The target is the phosphocarrier protein HPr from Eubacteriales.

Target sequence: MKTIACEIQSEEGLHARPAADFCEVASTFDSEITVQKQGKDEAFNGKSIISILCLGAVKGETVIVTANGNDEEQAITALAEVLAKG

Starting nanobody binder, numbered sequentially along its chain: QVQLQESGGGLVQAGGSLRLSCAASERDDSIRAMGWFRQAPGREREFLAQINVRFGIPYYAESVKDRTTISRDNAKNTVYLEMNNLNADDTGIYFCAASFGYKLGTEDEVDYWGQGTQVTVSS

In silico complex, binder last:
């Protein structure tokens, strides 16, 4: 299991195109992907656009991305890059 | 209809590298992943690597990730596979693959196959 904290850089937050981009990349990997706001217990399915929209992360908030599976390191690296690009 | 054409196969010395390319005959915006499988004699096809067409993000099978690189040239609709430190177990037919989905995963998830190119690793 691998976990990383990422600050949301996108002006739109994790909505619309940034959310779709995240989910597309997450769906490449076999690992389970979950996302939650820092300090919150509720985790959302990172491969589900509906779930990511429900997460409702905005610019400046930190999200915790967790990958658990055989390709978890590749997944974390890719998802951190997607979030960093905004 | 997209056709995939592999090139770069042939005889390679053990310890050497292979460099394969796969050109798509035309652009198809429905294709989301491209990558490579291989089939050793008497074995099932195994996934090696894929690249996300839109983002260029690679994904590798764990067994080969340390010595394999996949890349894409958007201008040429071409995907490349480089694999280093070859040994006899790397001998087989290497297939280019493309999918409308985000991952190639298994043969059932592949929408287009190339015809394959033979790679033979000699001692």
């Amino acid at each position: 299991m691998k976990t990383i904290a990422c600050e949301i850089q996108s002006e739109e937050g994790l909505h619309a195109r940034p959310a779709a981009d995240f989910c597309e990349v997450a769906s490449t990997f076999d690992s389970e992907i979950t996302v939650q706001k820092q300090g919150k217990d509720e985790a959302f399915n990172g491969k589900s656009i509906i779930s990511i929209l429900c997460l409702g992360a905005v610019k400046g908030e930190t999200v915790i991305v967790t990958a658990n599976g055989n390709d978890e390191e590749q997944a974390i690296t890719a998802l951190a890059e997607v979030l960093a690009k905004g | 209809q997209v056709q995939l054409q592999e090139s770069g196969g042939g005889l390679v010395q053990a310890g050497g590298s292979l460099r394969l390319s796969c050109a798509a005959s035309e652009r198809d915006d429905s294709i989301r992943a491209m990558g490579w499988f291989r089939q050793a004699p008497g074995r099932e096809r195994e996934f090696l690597a894929q690249i996300n067409v839109r983002f260029g993000i690679p994904y590798y099978a764990e067994s080969v990730k340390d010595r394999t690189t996949i890349s894409r040239d958007n201008a040429k609709n071409t995907v490349y596979l480089e694999m280093n430190n070859l040994n006899a177990d790397d001998t087989g037919i290497y297939f280019c693959a493309a999918s409308f989905g985000y991952k190639l995963g298994t043969e059932d998830e592949v929408d287009y196959w190339g015809q394959g190119t033979q790679v033979t690793v000699s001692s």

All structures and binding outcomes here are computed predictions, and none comes from an assay.

## Mutant 1: G105H

Binder G105, in the CDR3 loop, makes no lasting contact with the target. Would G105H strengthen the predicted grip?

Result: Yes, it strengthens predicted binding and is carried forward. H105 hydrogen-bonds to the backbone of target T28 and to target D30, also resting against the latter. These new contacts probably outweigh the packing lost at binder I57 and Y59.

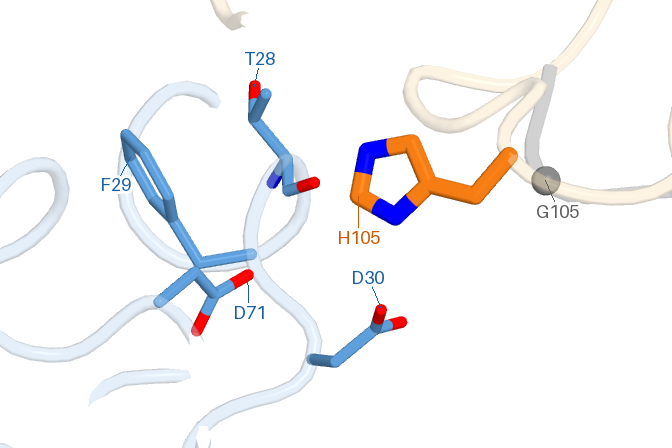
G105H, with the old residue in gray, the new one in orange and target T28, F29, D30 and D71 in blue. Here and below, any dashes link polar atoms that lie close in one sampled model; the description keeps to bonds found in a majority of the models.

## Mutant 2: R54F and Y102L

Binder R54, in CDR2, forms salt bridges with target D21 and E24, though it lies near the like-charged target R17. Binder Y102, in CDR3, packs against target E24 and S27. Would the R54F, Y102L mutant bind better or worse than the best design so far?

Result: Worse, by prediction. L102 still touches target E24, but F54 finds no steady partner, and binder N52 loses its hydrogen bond to E24. The missing salt bridges are a likely cause, although either replacement could contribute.

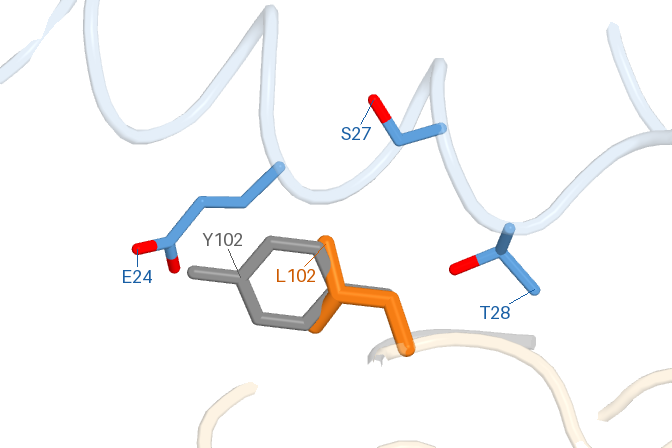
Y102L beside target E24, S27 and T28.

## Mutant 3: Y102H and H105R

Binder Y102 lies against target E24 and S27, while binder H105 hydrogen-bonds to target T28 and D30. Do Y102H and H105R together improve binding?

Result: No, they make predicted binding worse. R105 keeps the backbone bond to target T28 and forms a salt bridge with D30. H102 shifts to target T28, and binder N52 loses its bond to target E24. The new charge pair may not make up for the disturbance around E24.

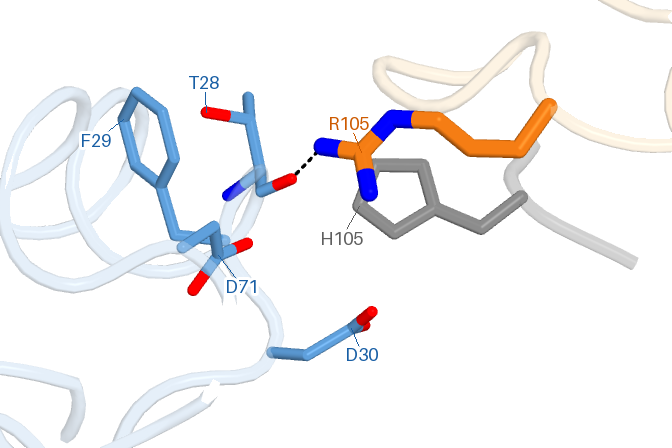
H105R with target T28, F29, D30 and D71.

## Mutant 4: Y102A and H105R

The binder again starts with Y102 against target E24 and S27, and with H105 bonded to target T28 and D30. Which way does affinity move with Y102A and H105R?

Result: Downward, in the model. R105 forms salt bridges with target D30 and D71, but A102 reaches only target S27, and the bond from binder N52 to target E24 disappears. Added salt bridges evidently need not bring a net gain, though the replacements cannot be judged separately.

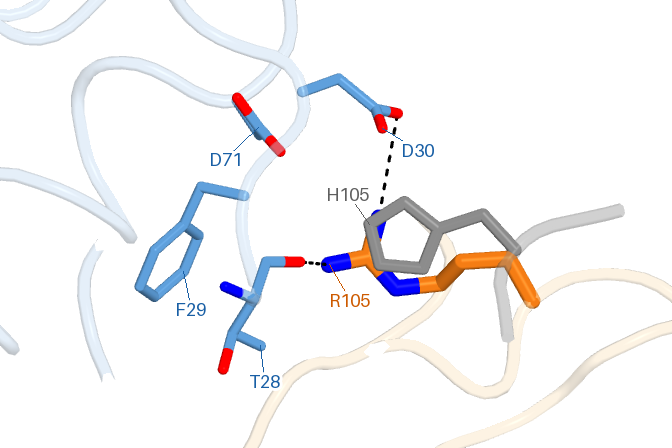
H105R near target T28, F29, D30 and D71.

## Mutant 5: R54W and Y102K

Binder R54 pairs with the acidic target residues D21 and E24, and binder Y102 touches target E24 and S27. Before R54W and Y102K go on an order sheet, do they hurt binding?

Result: Yes, predicted binding suffers badly. The mutant cannot be placed reliably on the target, so its contacts are unknown. A bulky, neutral tryptophan cannot reproduce arginine's charge pairing, which may be part of the explanation.

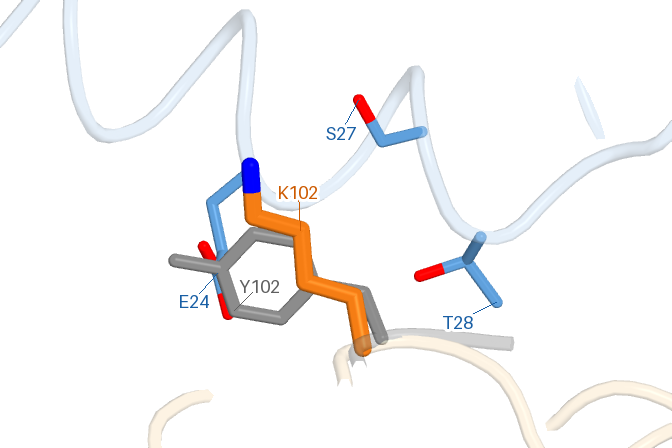
Y102K with target E24, S27 and T28.

## Mutant 6: I57E

Binder I57, in CDR2, makes a hydrophobic contact with target V25. Does the I57E mutant bind less well than the best design so far?

Result: Yes, it is predicted to bind less well. E57 leaves target V25 for A78 and sits close to target E81. Repulsion between the glutamates and the lost hydrophobic contact are plausible reasons.

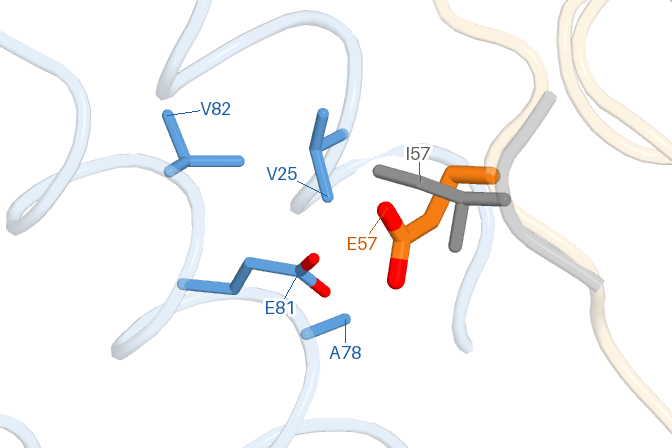
I57E among target V25, A78, E81 and V82.

## Mutant 7: F55L and Y59M

In the binder's CDR2, F55 lies against target D21, E24 and V25. Binder Y59 touches target F29, D71 and Q74, hydrogen-bonding to D71. Would F55L with Y59M strengthen the grip?

Result: Yes, predicted binding strengthens greatly, and both replacements are kept. L55 contacts target D21 and E24, and M59 contacts target T28, F29 and D71. Binder E62 gains a hydrogen bond to target Q74, and binder H105 now touches target F29. Shedding aromatic bulk may let the binder settle more closely, but this pair alone cannot show which replacement matters.

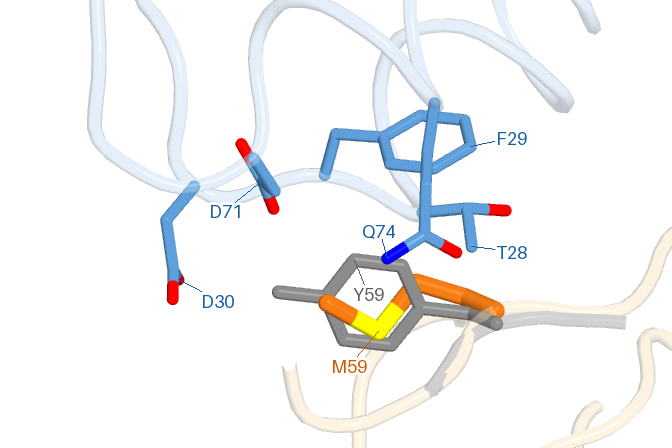
Y59M with target T28, F29, D30, D71 and Q74.

## Mutant 8: R54H and L55G

Binder R54 and L55 both meet target D21 and E24, the first through salt bridges and the second through packing. Would the R54H, L55G mutant bind better or worse than the best design so far?

Result: Far worse, by prediction, and no trustworthy bound arrangement emerges. Histidine is shorter than arginine and mostly uncharged, while glycine has no side chain, so charge pairing and packing probably disappear together.

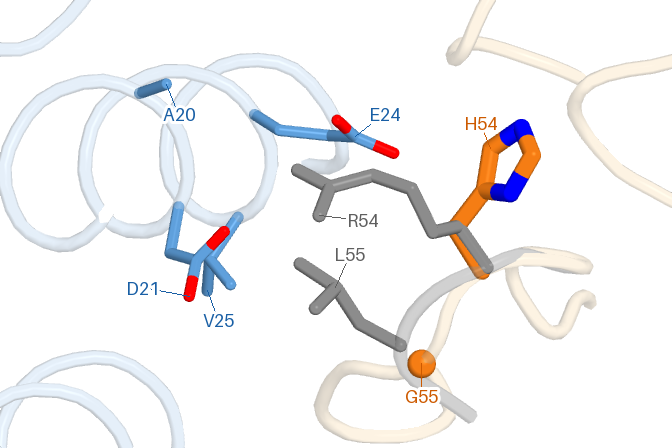
R54H and L55G laid onto the earlier design's pose, with target A20, D21, E24 and V25.

## Mutant 9: M59Y

Binder M59 rests on target T28, F29 and D71. Does restoring tyrosine with M59Y improve binding?

Result: No, it is predicted to be roughly neutral, and M59 stays. Y59 regains its hydrogen bond to target D71 and its contact with Q74, while binder E62 loses its bond and binder H105 loses packing. These changes may cancel. Since this mutant retains L55, F55L probably supplies most of the gain in mutant 7.

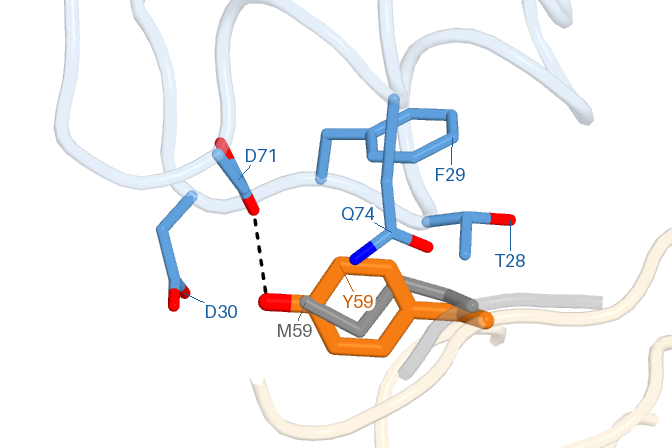
M59Y beside target T28, F29, D30, D71 and Q74.

## Mutant 10: Y102F

Binder Y102 leans on target E24 and S27. Which way does affinity move when Y102F removes its hydroxyl group?

Result: Nowhere; computed affinity stays put, and the replacement is not kept. F102 touches the same target residues, suggesting that the hydroxyl contributes little.

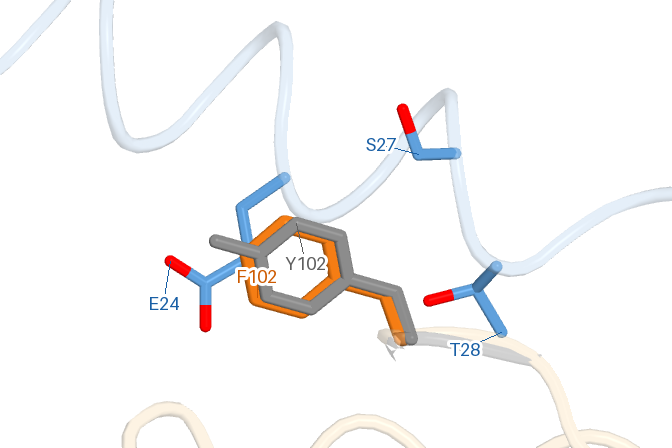
Y102F with target E24, S27 and T28.

## Mutant 11: R54Y and L55H

Binder R54 offers a positive charge to target D21 and E24, and binder L55 packs against the same pair. Should someone ordering R54Y with L55H expect binding to suffer?

Result: Yes, predicted binding suffers severely. The modelled complex is too uncertain to read contacts from. Losing the charge at this acidic patch is again a likely cause, although replacing leucine with a polar ring may add to the damage.

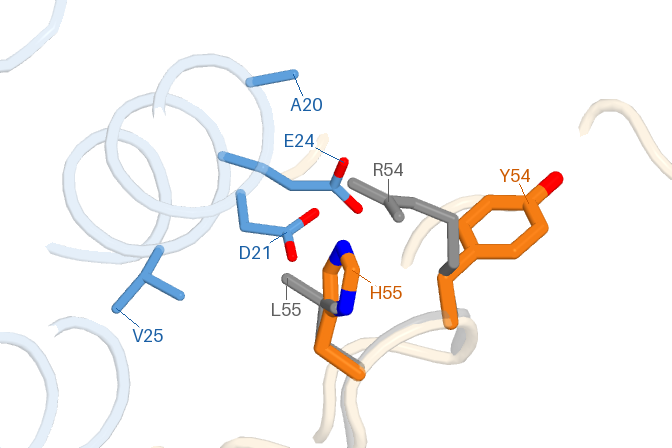
R54Y and L55H laid onto the earlier design's pose, near target A20, D21, E24 and V25.

## Mutant 12: I57V and Y102V

Binder I57 touches target V25, and binder Y102 touches target E24 and S27. Does the I57V, Y102V mutant bind less well than the best design so far?

Result: No, it is predicted to bind better, and both replacements are carried forward. Each valine keeps its predecessor's partners, and binder R32, in CDR1, gains a salt bridge with target E24. Smaller side chains may fit this target helix more comfortably, though the pair does not separate their effects.

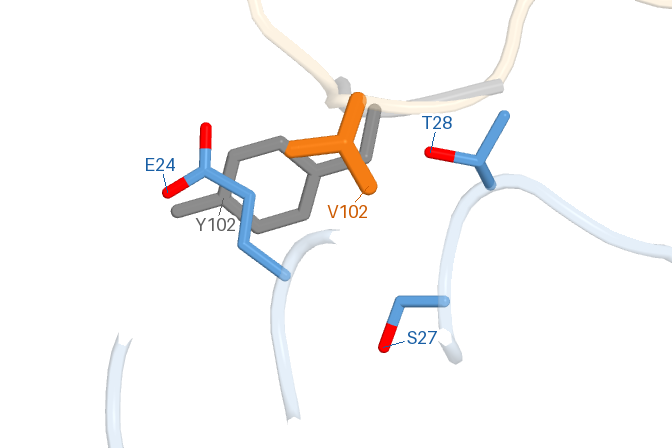
Y102V beside target E24, S27 and T28.

## Mutant 13: M59Y

With both valines in place, binder M59 still contacts target T28, F29 and D71. Would M59Y strengthen the grip in this setting?

Result: No, predicted binding stays roughly where it was, and M59 remains. Y59 adds a hydrogen bond to target D71 and packing against Q74, but binder E62 lets go of target Q74, and binder H105 of target F29. It again looks like an even trade.

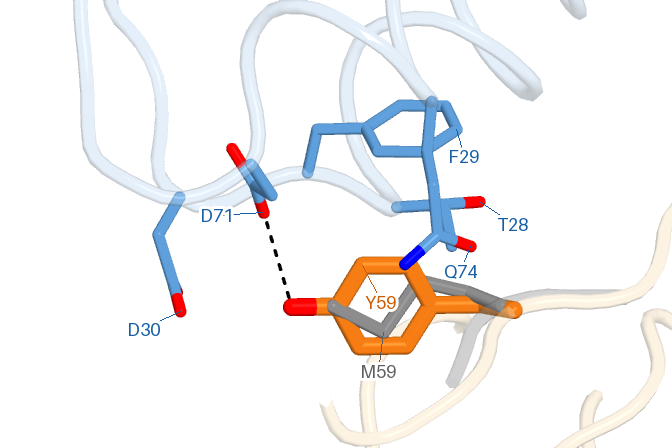
M59Y with target T28, F29, D30, D71 and Q74.

## Mutant 14: V102Y

Binder V102 sits against target E24 and S27. Would the V102Y mutant bind better or worse than the best design so far?

Result: Neither; predicted binding is about the same, and V102 stays. Y102 touches the same residues, while binder R32 loses its salt bridge with target E24 and binder N52 gains packing there. This points to I57V as the likelier source of the gain in mutant 12, although its unchanged contact does not explain why.

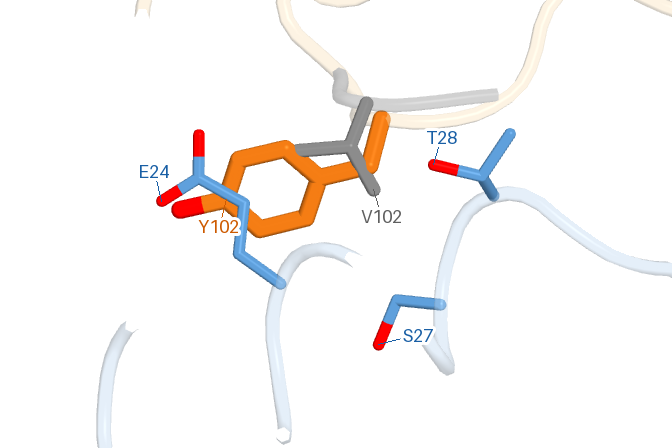
V102Y near target E24, S27 and T28.

## Mutant 15: Q50S and P58I

In the binder's CDR2, Q50 only grazes target T28, and P58 just brushes target F29. Do Q50S and P58I improve binding?

Result: No, they make predicted binding worse. S50 has no stable partner, and I58 only skims target F29 and Q74. Binder N52 switches its hydrogen bond from target E24 to T28, binder V57 gains packing, and binder M59 and E62 lose contact with target T28 and Q74, respectively. One or both original residues may help position the loop.

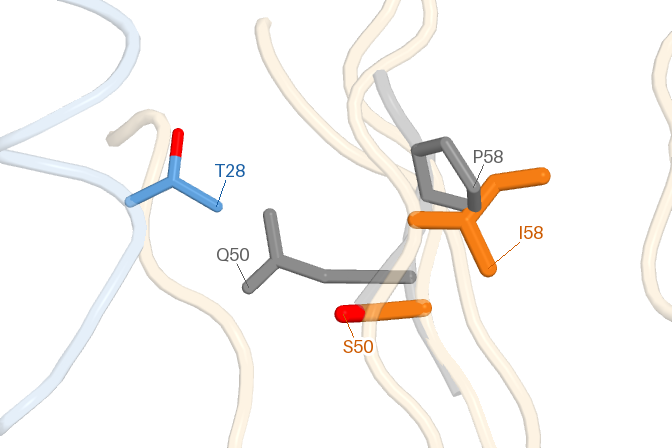
Q50S and P58I with target T28.

## Mutant 16: R32S and M59I

Binder R32 forms a salt bridge with target E24, and binder M59 spans target T28, F29 and D71. Which way does affinity move with R32S and M59I?

Result: Downward, by prediction. S32 makes no steady contact, and I59 keeps target T28 and F29 but misses D71. Mutant 14 loses the same salt bridge at no evident cost, so the branched isoleucine may be at fault, but neither replacement is tested alone.

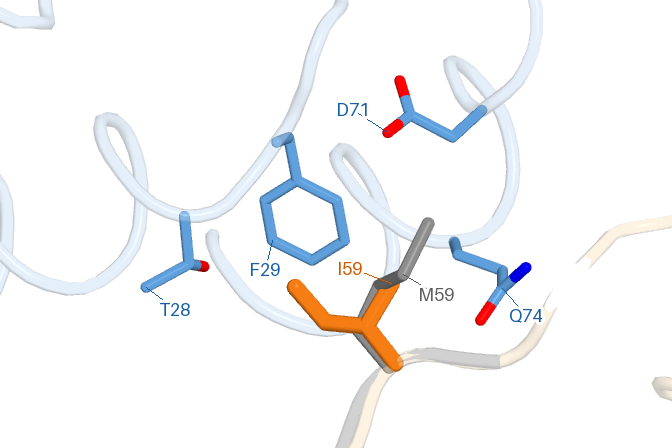
M59I beside target T28, F29, D71 and Q74.

## Mutant 17: H105M

Binder H105 hydrogen-bonds to target D30 and the backbone of T28, and rests against target F29. Before H105M is ordered, is it expected to hurt binding?

Result: Yes, predicted binding suffers. M105 merely packs against target D30, although binder Y60 gains packing with target Q74. Methionine's side chain cannot donate hydrogen bonds, which probably makes it a poor match for this polar site.

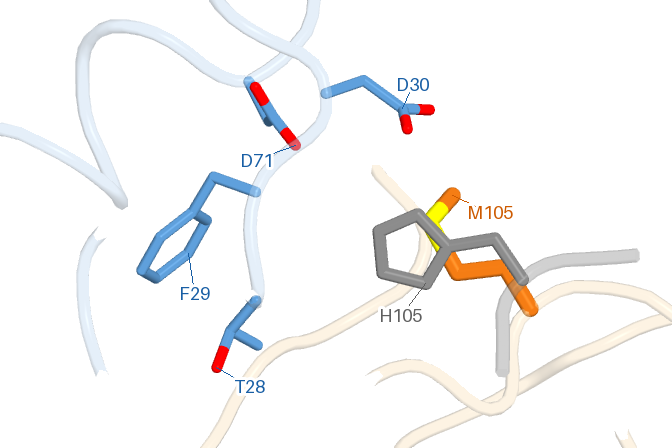
H105M with target T28, F29, D30 and D71.

## Mutant 18: R54L and H105Y

Binder R54 bridges to target D21 and E24, while binder H105 engages target T28, F29 and D30. Does the R54L, H105Y mutant bind less well than the best design so far?

Result: Yes, far less well in the model. L54 only grazes target R17. Y105 keeps the backbone bond to target T28 and touches D30 without hydrogen-bonding to it. The lost salt bridges probably matter most, though H105Y may share the blame.

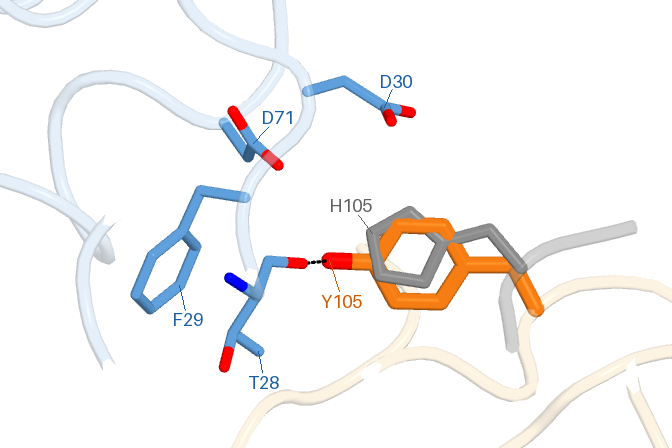
H105Y near target T28, F29, D30 and D71.

## What the predictions favor

The best design overall is mutant 12, which carries F55L, I57V, Y59M, Y102V and G105H. It is predicted to bind far better than the starting nanobody, with a confidently modelled interface.

Final sequence: QVQLQESGGGLVQAGGSLRLSCAASERDDSIRAMGWFRQAPGREREFLAQINVRLGVPMYAESVKDRTTISRDNAKNTVYLEMNNLNADDTGIYFCAASFGVKLHTEDEVDYWGQGTQVTVSS

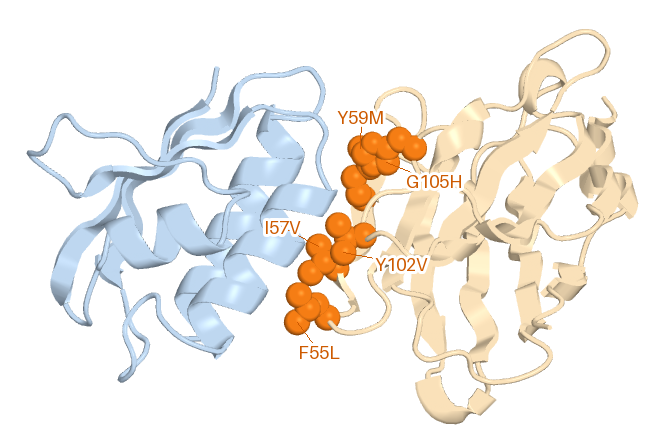
The whole final complex, with the target in pale blue, the binder in pale orange and side chains that differ from the start as orange spheres.

The predictions favor a binder that meets HPr's acidic surface with positive charges and hydrogen-bond donors. At the target helix, binder R54 pairs with target D21 and E24, and binder R32 and N52 also engage E24. At the adjoining loop, binder K103 pairs with target D30, and histidine at binder position 105 bonds to D30 and the T28 backbone. In the binder's framework, Y60 and E62 bond to target Q74, and K65 pairs with target E73.

Between these polar contacts, the predictions favor modest hydrophobic side chains on the binder: leucine at 55 and valine at 57. Methionine or tyrosine serves at 59, and valine, tyrosine or phenylalanine at 102.

They argue most strongly against replacing binder R54, since every mutant lacking it fares worse, though each also carries another replacement. They also disfavor glutamate at binder position 57, near target E81, and methionine at 105. H105R, R32S with M59I, and Q50S with P58I call for caution, with the evidence coming only from paired replacements.